The target was an AraC effector-binding domain-containing protein from Mycobacteriales, possibly a single domain of the full protein.

Target sequence: MPFVIVERKETLVAGLAVRSPKRALGKARDKDLERTWSTLLAQNVDKPLASAYVDHAPEINSYYTQIVGYECTSIEQVARGHLVSRIPAGTYAKFSSVGTFPDLFDALWGQIRDAEESHQIQRSYTGDFEFYPHAFGIDLYVAIVPPVTR

The site combined helices, strands and loops, and offered aromatic and aliphatic side chains interspersed with charged ones. The binder was a 72-residue minibinder with four helices.

Starting binder sequence: SRRREIERLAREFLALRAGAPRERRAQILKIFTQLLLDRFGRDAIAEFFAAMTPEELDGVLADVRDAWRRYQ

This is the structural model for those sequences.
């Protein structure tokens, strides 16, 4: 129900960077995020849309940077003028939601908060990312410290 | 003002929608409604749609319906 633990190879998210975005801080006060999405979307890159959250901000338990963009399978796919984030291979908690809008996002962030507060996951902040497989779904990958193995 | 900003976002969305591949249009709508929710709260979503003409709204709802069919 709330998440599955997955191992992933390195994930490439390319696009445009927004520094200190309100979304990454849990607040929507940064007008640059809106403009950045509009700029990226107007370029019509033929790749699956994605966001990445990078540059750990320990003082607020979040990230300083959001990459607004698309998933690549190799750096050769990065369009001219775009940045690429290399999100490390490792262990992730995958949260997926499917529903009718507008209720999706509140439920996902609540699930992540609950999982962390109940110690089901320990976030590592090595980079998170989200995919939008269709208009009614979000796949959110939260970087975690690997569970203890024997 | 809040109302003027919501109307501007509706116009911007419609312009981006018009230039986008059909398959991406519902995803663009999702991104814009999340931006509205984050910035102005849930009530802004209704105002965003109210800023569209009936013909524009019909087109947008058709995009959502088509995306739902593809998902199933």
């Amino acid at each position: 129900m709330p998440f599955v633990i997955v191992e992933r190879k390195e994930t490439l998210v390319a696009g445009l960077a927004v520094r200190s975005p309100k979304r990454a801080l849990g607040k929507a006060r940064d007008k640059d995020l809106e403009r950045t999405w509009s700029t990226l979307l107007a370029q019509n890159v033929d790749k699956p849309l994605a966001s990445a959250y990078v540059d750990h901000a320990p003082e607020i338990n979040s990230y300083y940077t959001q990459i607004v963009g698309y998933e690549c399978t190799s750096i050769e796919q990065v369009a001219r003028g775009h940045l690429v984030s290399r999100i490390p291979a490792g262990t992730y908690a995958k949260f997926s939601s499917v529903g009718t809008f507008p209720d999706l996002f509140d439920a996902l962030w609540g699930q992540i908060r609950d999982a962390e507060e109940s110690h089901q996951i320990q976030r590592s902040y090595t980079g998170d990312f989200e995919f939008y497989p269709h208009a009614f779904g979000i796949d959110l990958y939260v970087a975690i410290v690997p569970p203890v193995t024997r | 003002s809040r109302r003027r900003e919501i109307e501007r976002l509706a116009r911007e969305f419609l312009a981006l929608r018009a230039g986008a591949p059909r398959e991406r249009r519902a995803q663009i709508l999702k991104i814009f409604t999340q931006l509205l929710l984050d910035r102005f709260g849930r009530d802004a979503i209704a105002e965003f749609f109210a800023a569209m003409t009936p013909e524009e709204l019909d087109g947008v709802l058709a995009d959502v319906r088509d995306a739902w069919r593809r998902y199933q």

All structures and binding effects described here were predicted, and none was measured.

In the starting model, binder helix 1 ran along the target's Glu34, Ser38 and Leu41. Helix 2 reached from target Trp37 and Leu49 across to Phe101 and Phe105, helix 3 met target Pro102, Asp103 and Asp106, and helix 4 lay against target His134 and Phe136. This design was the first lead, and each candidate made one change to the current lead.

## Candidate 1: Ile28Leu

Against the current lead, Ile28Leu likely lost on binding by a wide margin. Both side chains packed against target Leu41 from helix 2, so the contacts did not explain the drop. Leucine has the same volume as isoleucine but branches farther from the backbone, which may have spoiled a close fit.

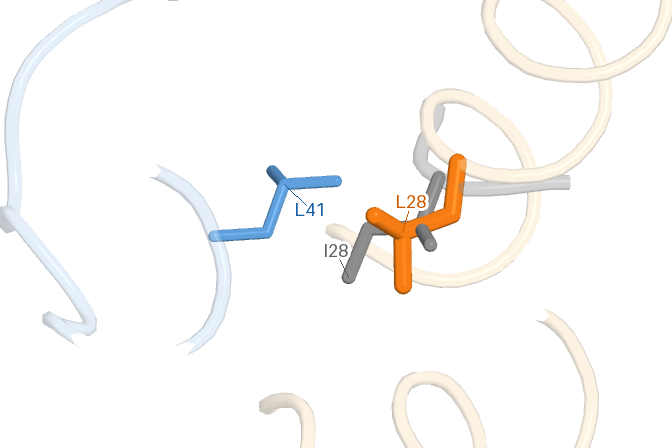
Ile28Leu beside target Leu41, with the old side chain in gray, the new one in orange and target residues in blue. The close-ups each come from a single predicted structure, whose polar contacts are dashed; the text follows the consensus of the predictions, so the two can differ.

## Candidate 2: Arg24Glu

With Arg24Glu applied, binding to the target was presumably reduced. From helix 2, arginine had hydrogen-bonded to the backbone of target Val45 and Lys47 and rested on Leu49. Glutamate cannot donate such bonds, and it brought a negative charge close to target Asp46. Binder Gly19 also lost its backbone hydrogen bond to target Asn44, and new packing elsewhere apparently did not compensate.

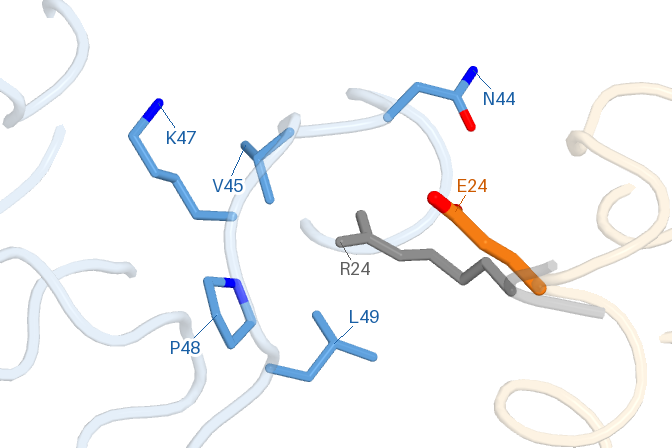
Arg24Glu with target Asn44, Val45, Lys47, Pro48 and Leu49.

## Candidate 3: Gln27Leu

In this binder, Gln27Leu was predicted to boost binding. The helix 2 glutamine had formed a hydrogen bond to the backbone of target Tyr132, whereas leucine packed against that residue and target Leu49. Covering these nonpolar surfaces may have been worth more than the hydrogen bond in this setting. Elsewhere, binder Tyr71 gained contact with target Phe136, while binder Gln34 left target Phe105. The candidate became the current lead.

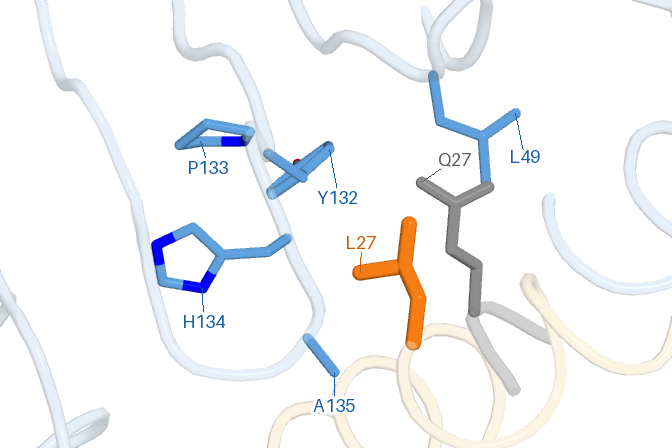
Gln27Leu with target Leu49, Tyr132, Pro133, His134 and Ala135.

## Candidate 4: Arg24Lys

Following Arg24Lys, the modelled complex was less stable. Lysine kept the positive charge and the hydrogen bond to the backbone of target Val45, but lost the bond to Lys47 and the packing on Leu49. Charge alone seemed insufficient: arginine's broad, flat guanidinium group can bridge backbone carbonyls more readily than a single amine. Arg24 stayed.

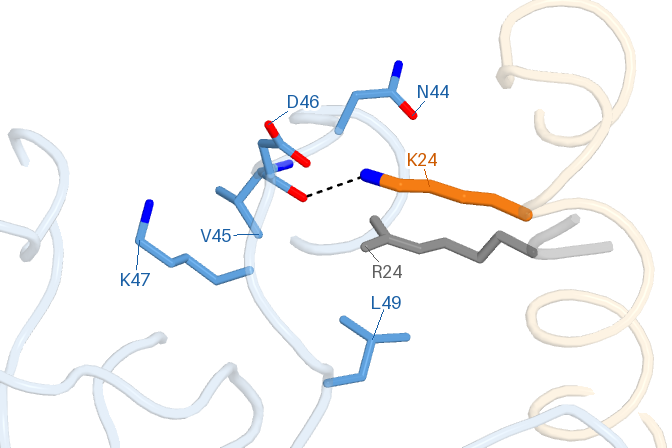
Arg24Lys with target Asn44, Val45, Asp46, Lys47 and Leu49.

## Candidate 5: Ala26Met

Ala26Met likely lost to the current lead on binding. Alanine, on helix 2, had only grazed target Ala135, while methionine reached Phe101, Ala135 and Phe136. However, binder Val64 lost contact with target Phe136, and binder Lys30 with target Ile138. The longer side chain may have crowded its neighbours out of useful positions.

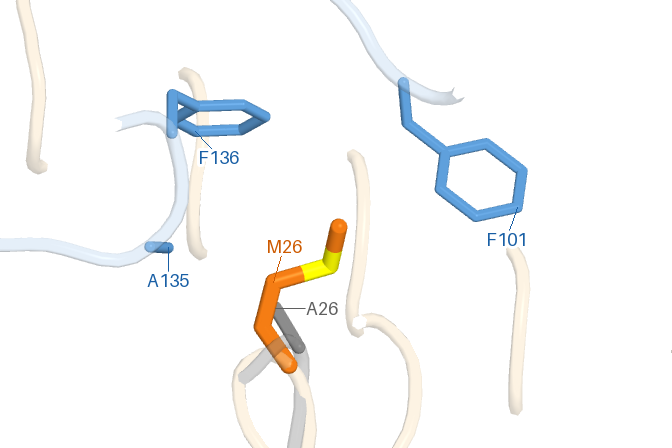
Ala26Met with target Phe101, Ala135 and Phe136.

## Candidate 6: Arg8Tyr

With Arg8Tyr applied, binding was presumably maintained. The helix 1 arginine had formed a salt bridge with target Glu34, and tyrosine found no lasting partner. That bridge seemed to contribute little, perhaps because binder Arg39 also paired with Glu34. The tie left the current lead unchanged.

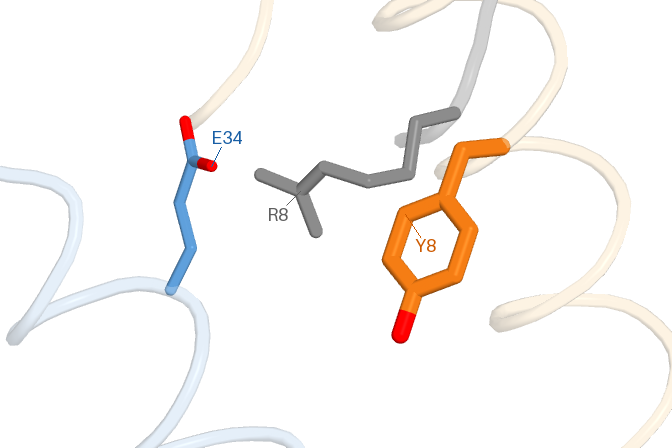
Arg8Tyr beside target Glu34.

## Candidate 7: Ile31Val

In this binder, Ile31Val sharply reduced predicted binding. Valine still touched target Trp37 from helix 2, as isoleucine had, so no lost contact accounted for the result. Being one carbon smaller, it may have left a gap against the tryptophan ring.

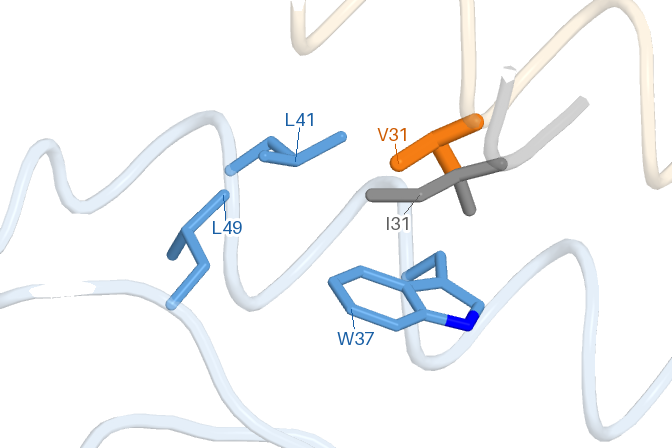
Ile31Val with target Trp37, Leu41 and Leu49.

## Candidate 8: Ile31Gly

Following Ile31Gly, the complex was predicted to be far less stable. The binder could no longer be placed reliably on the target, so its new contacts were unknown. Glycine removed the side chain that had met target Trp37, and it also tends to weaken helices. Together with the valine result, this suggested a need for isoleucine's full bulk.

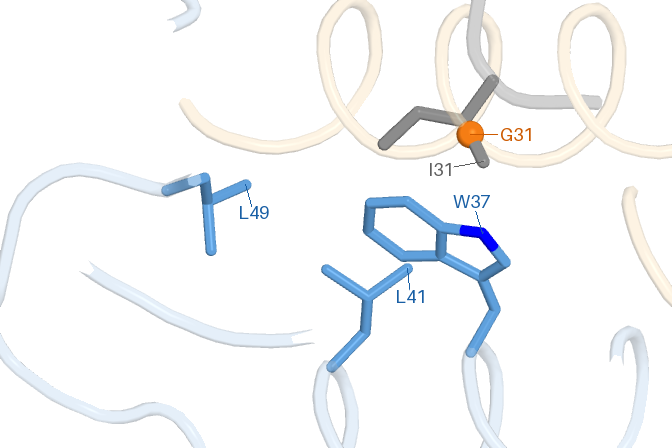
Ile31Gly with target Trp37, Leu41 and Leu49.

## Candidate 9: Trp68Phe

Against the current lead, Trp68Phe likely lost heavily on binding. Tryptophan had packed on target Phe136 from helix 4, and the position of the phenylalanine variant on the target was uncertain. The larger indole ring may have been needed to fill the interface or to support the binder's own fold. Trp68 was retained.

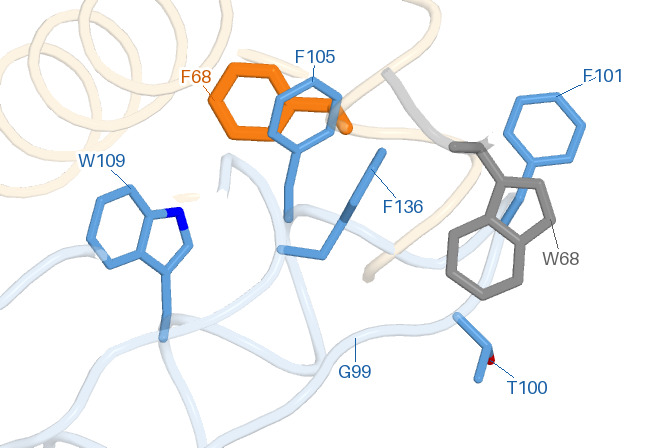
Trp68Phe laid onto the earlier design's pose, with target Gly99, Thr100, Phe101, Phe105, Trp109 and Phe136.

## Candidate 10: Arg24Gln

With Arg24Gln applied, binding was presumably much reduced. Glutamine merely brushed target Val45 and Lys47, without arginine's hydrogen bonds or its packing on Leu49. Although it can donate hydrogen bonds, it was probably too short to make them here. The contacts did not explain why it cost more than glutamate had in the earlier lead.

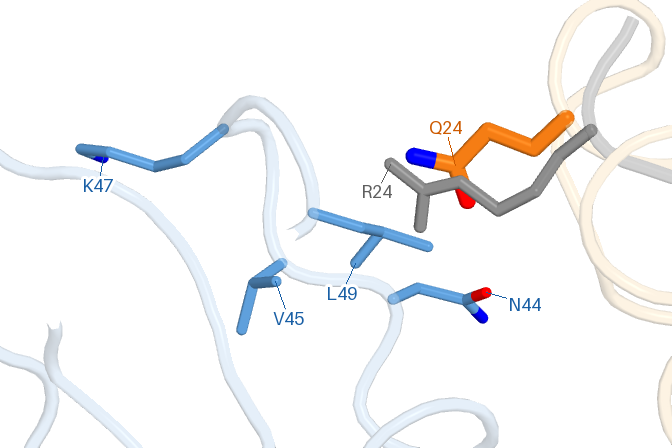
Arg24Gln with target Asn44, Val45, Lys47 and Leu49.

## Candidate 11: Ala67Leu

In this binder, Ala67Leu was computed to reduce binding. Leucine kept the helix 4 contact with target Phe136 and added Ala135, while binder Lys30 and Gln34 also gained contacts. These gains left the loss unexplained, although the space beside the target loop may have suited only a small side chain.

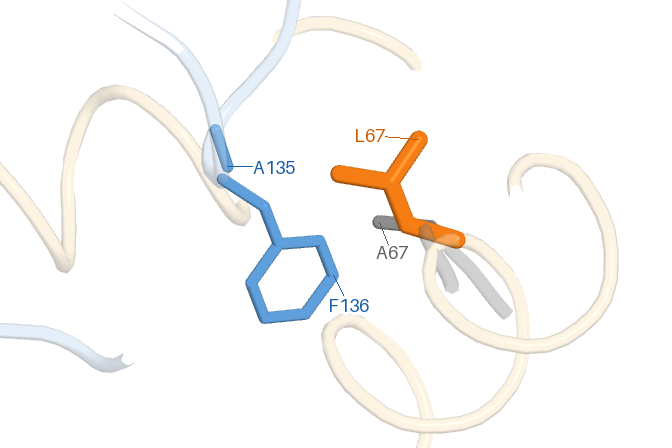
Ala67Leu with target Ala135 and Phe136.

## Candidate 12: Arg39Tyr

Following Arg39Tyr, the modelled complex was about equally stable. The helix 2 arginine had touched target Asp30 and Lys31 and formed a salt bridge with Glu34, but Lys31 shared its positive charge. Tyrosine instead packed on Asp30 and Glu34 and hydrogen-bonded to their backbone. Losing both an attraction and a repulsion may have made this an even trade. The current lead kept Arg39.

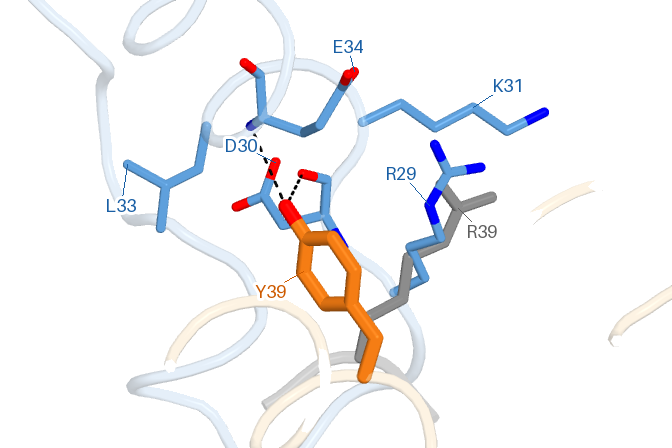
Arg39Tyr with target Arg29, Asp30, Lys31, Leu33 and Glu34.

## Candidate 13: Gln34Arg

Against the current lead, Gln34Arg likely won on binding. The helix 2 glutamine had no consistent target contact in that lead. Arginine packed on target Phe105 and formed a salt bridge with Glu130, so its long stem and charged tip both seemed to suit the site. Binder Lys30 also shifted its contacts, and binder Thr33 met target Phe101. The change was carried forward alongside Leu27.

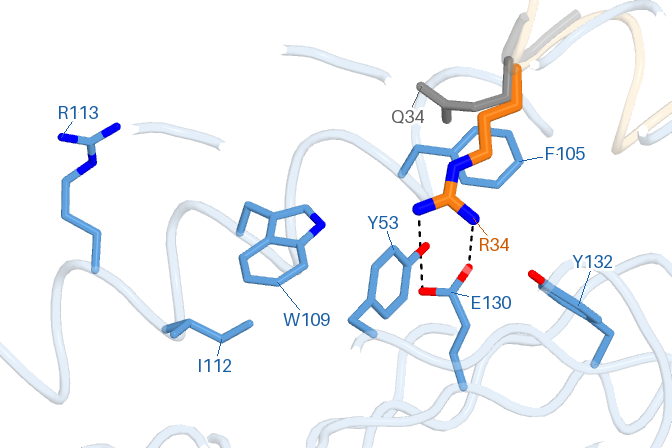
Gln34Arg with target Tyr53, Phe105, Trp109, Ile112, Arg113, Glu130 and Tyr132.

## Candidate 14: Arg24Trp

With Arg24Trp applied, binding was presumably far weaker. Tryptophan lay against target Asn44, Val45 and Leu49 but made none of arginine's backbone hydrogen bonds. Bulk apparently could not replace them. Every substitute tried at this position had lost some or all of that bonding, and each had ranked below arginine.

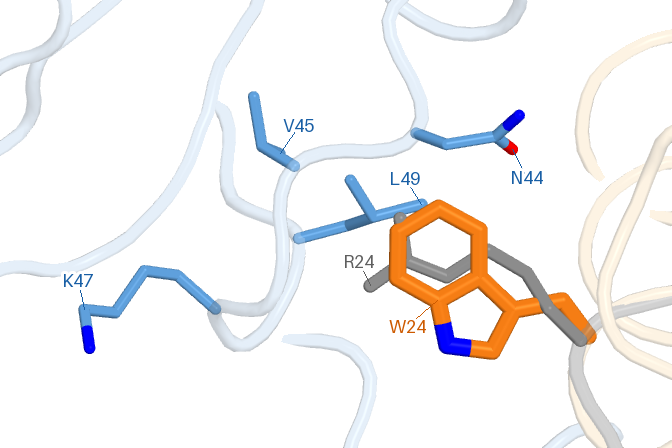
Arg24Trp with target Asn44, Val45, Lys47 and Leu49.

## Candidate 15: Lys30Met

In this binder, Lys30Met was expected to boost binding. The helix 2 lysine had packed among target Phe101, Leu104, Phe105 and Ala135, with hydrogen bonds to the backbone of His134, Ala135 and Gly137. Methionine gave up those bonds and settled against Phe101, Phe105 and Tyr132. A flexible, neutral side chain probably suited these aromatic rings better, since burying a charge means stripping away its water. The candidate became the current lead.

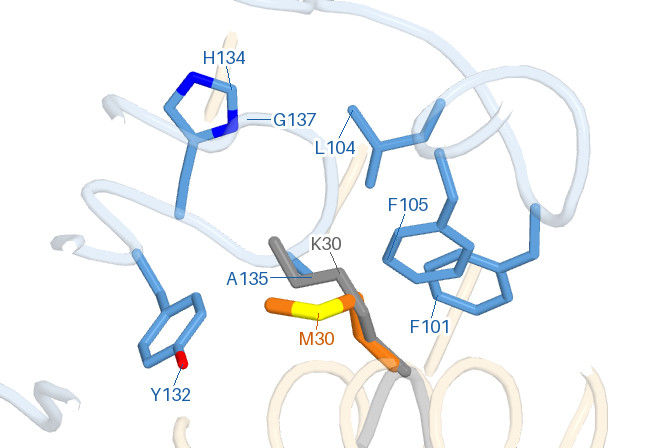
Lys30Met with target Phe101, Leu104, Phe105, Tyr132, His134, Ala135 and Gly137.

## Candidate 16: Leu27Gln

Following Leu27Gln, the predicted complex was about equally stable. Restoring glutamine replaced leucine's packing on target Tyr132 with the original backbone hydrogen bond. This time glutamine also packed on target Leu49 and Ala135, and binder Met30 reached Ala135 too. Leucine's earlier advantage therefore seemed to depend on its surroundings, which now included Met30 and Arg34. Leu27 stayed.

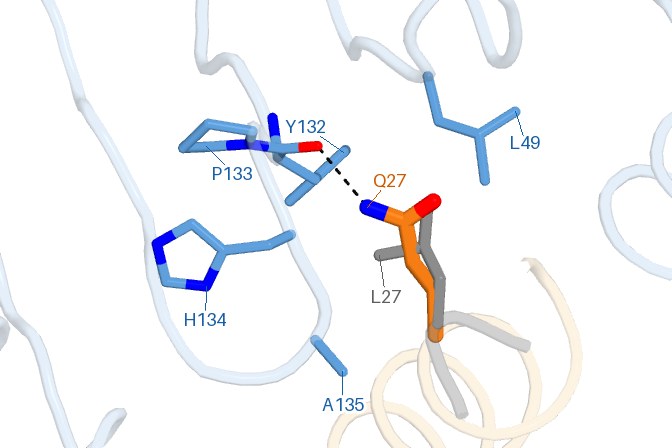
Leu27Gln with target Leu49, Tyr132, Pro133, His134 and Ala135.

## Candidate 17: Arg34Thr

Against the current lead, Arg34Thr likely lost on binding. Short, neutral threonine kept neither the packing on target Phe105 nor the salt bridge with Glu130. Binder Met30 also lost contact with target Phe101, and binder Arg42 lost its salt bridge with target Asp106. As with glutamine, this pointed to the value of arginine's reach and charge.

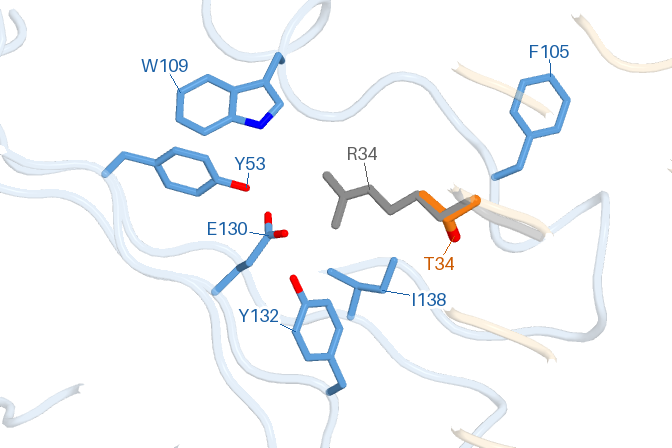
Arg34Thr with target Tyr53, Phe105, Trp109, Glu130, Tyr132 and Ile138.

## The resulting design

The best design was candidate 15, carrying Gln27Leu, Lys30Met and Gln34Arg, all on helix 2. Its predicted binding was far better than that of the start, and its interface was modelled with confidence.

Final binder sequence: SRRREIERLAREFLALRAGAPRERRALILMIFTRLLLDRFGRDAIAEFFAAMTPEELDGVLADVRDAWRRYQ

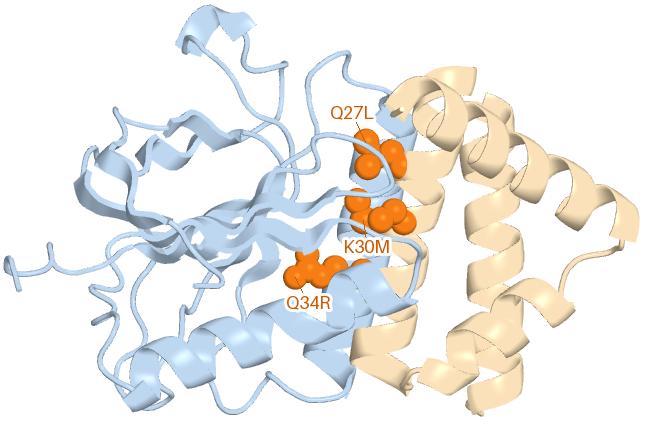
The whole final complex, with the target in pale blue, the binder in pale orange and side chains differing from the start as orange spheres.

## What the predictions favored

The predictions favored a binder whose helix 2 carried closely fitted nonpolar side chains between long, positively charged ones. These were Ile28 against target Leu41, Ile31 against target Trp37, and Met30 among target Phe101, Phe105 and Tyr132. At one end, binder Arg24 hydrogen-bonded to the backbone of target Val45 and Lys47. At the other, binder Arg34 lay on target Phe105 and paired with Glu130. On helix 4, the large ring of Trp68 was preferred against target Phe136.

Other binder positions were more tolerant. Position 27 accepted leucine or glutamine once Met30 and Arg34 were present, and either Arg8 or Arg39 could become tyrosine with little predicted effect.

The predictions argued against replacing Arg24, reshaping Ile28, shrinking Ile31, Arg34 or Trp68, and keeping lysine at position 30. They also disfavored enlarging Ala26 or Ala67 beside target Ala135 and Phe136, where extra contacts came with weaker predicted binding.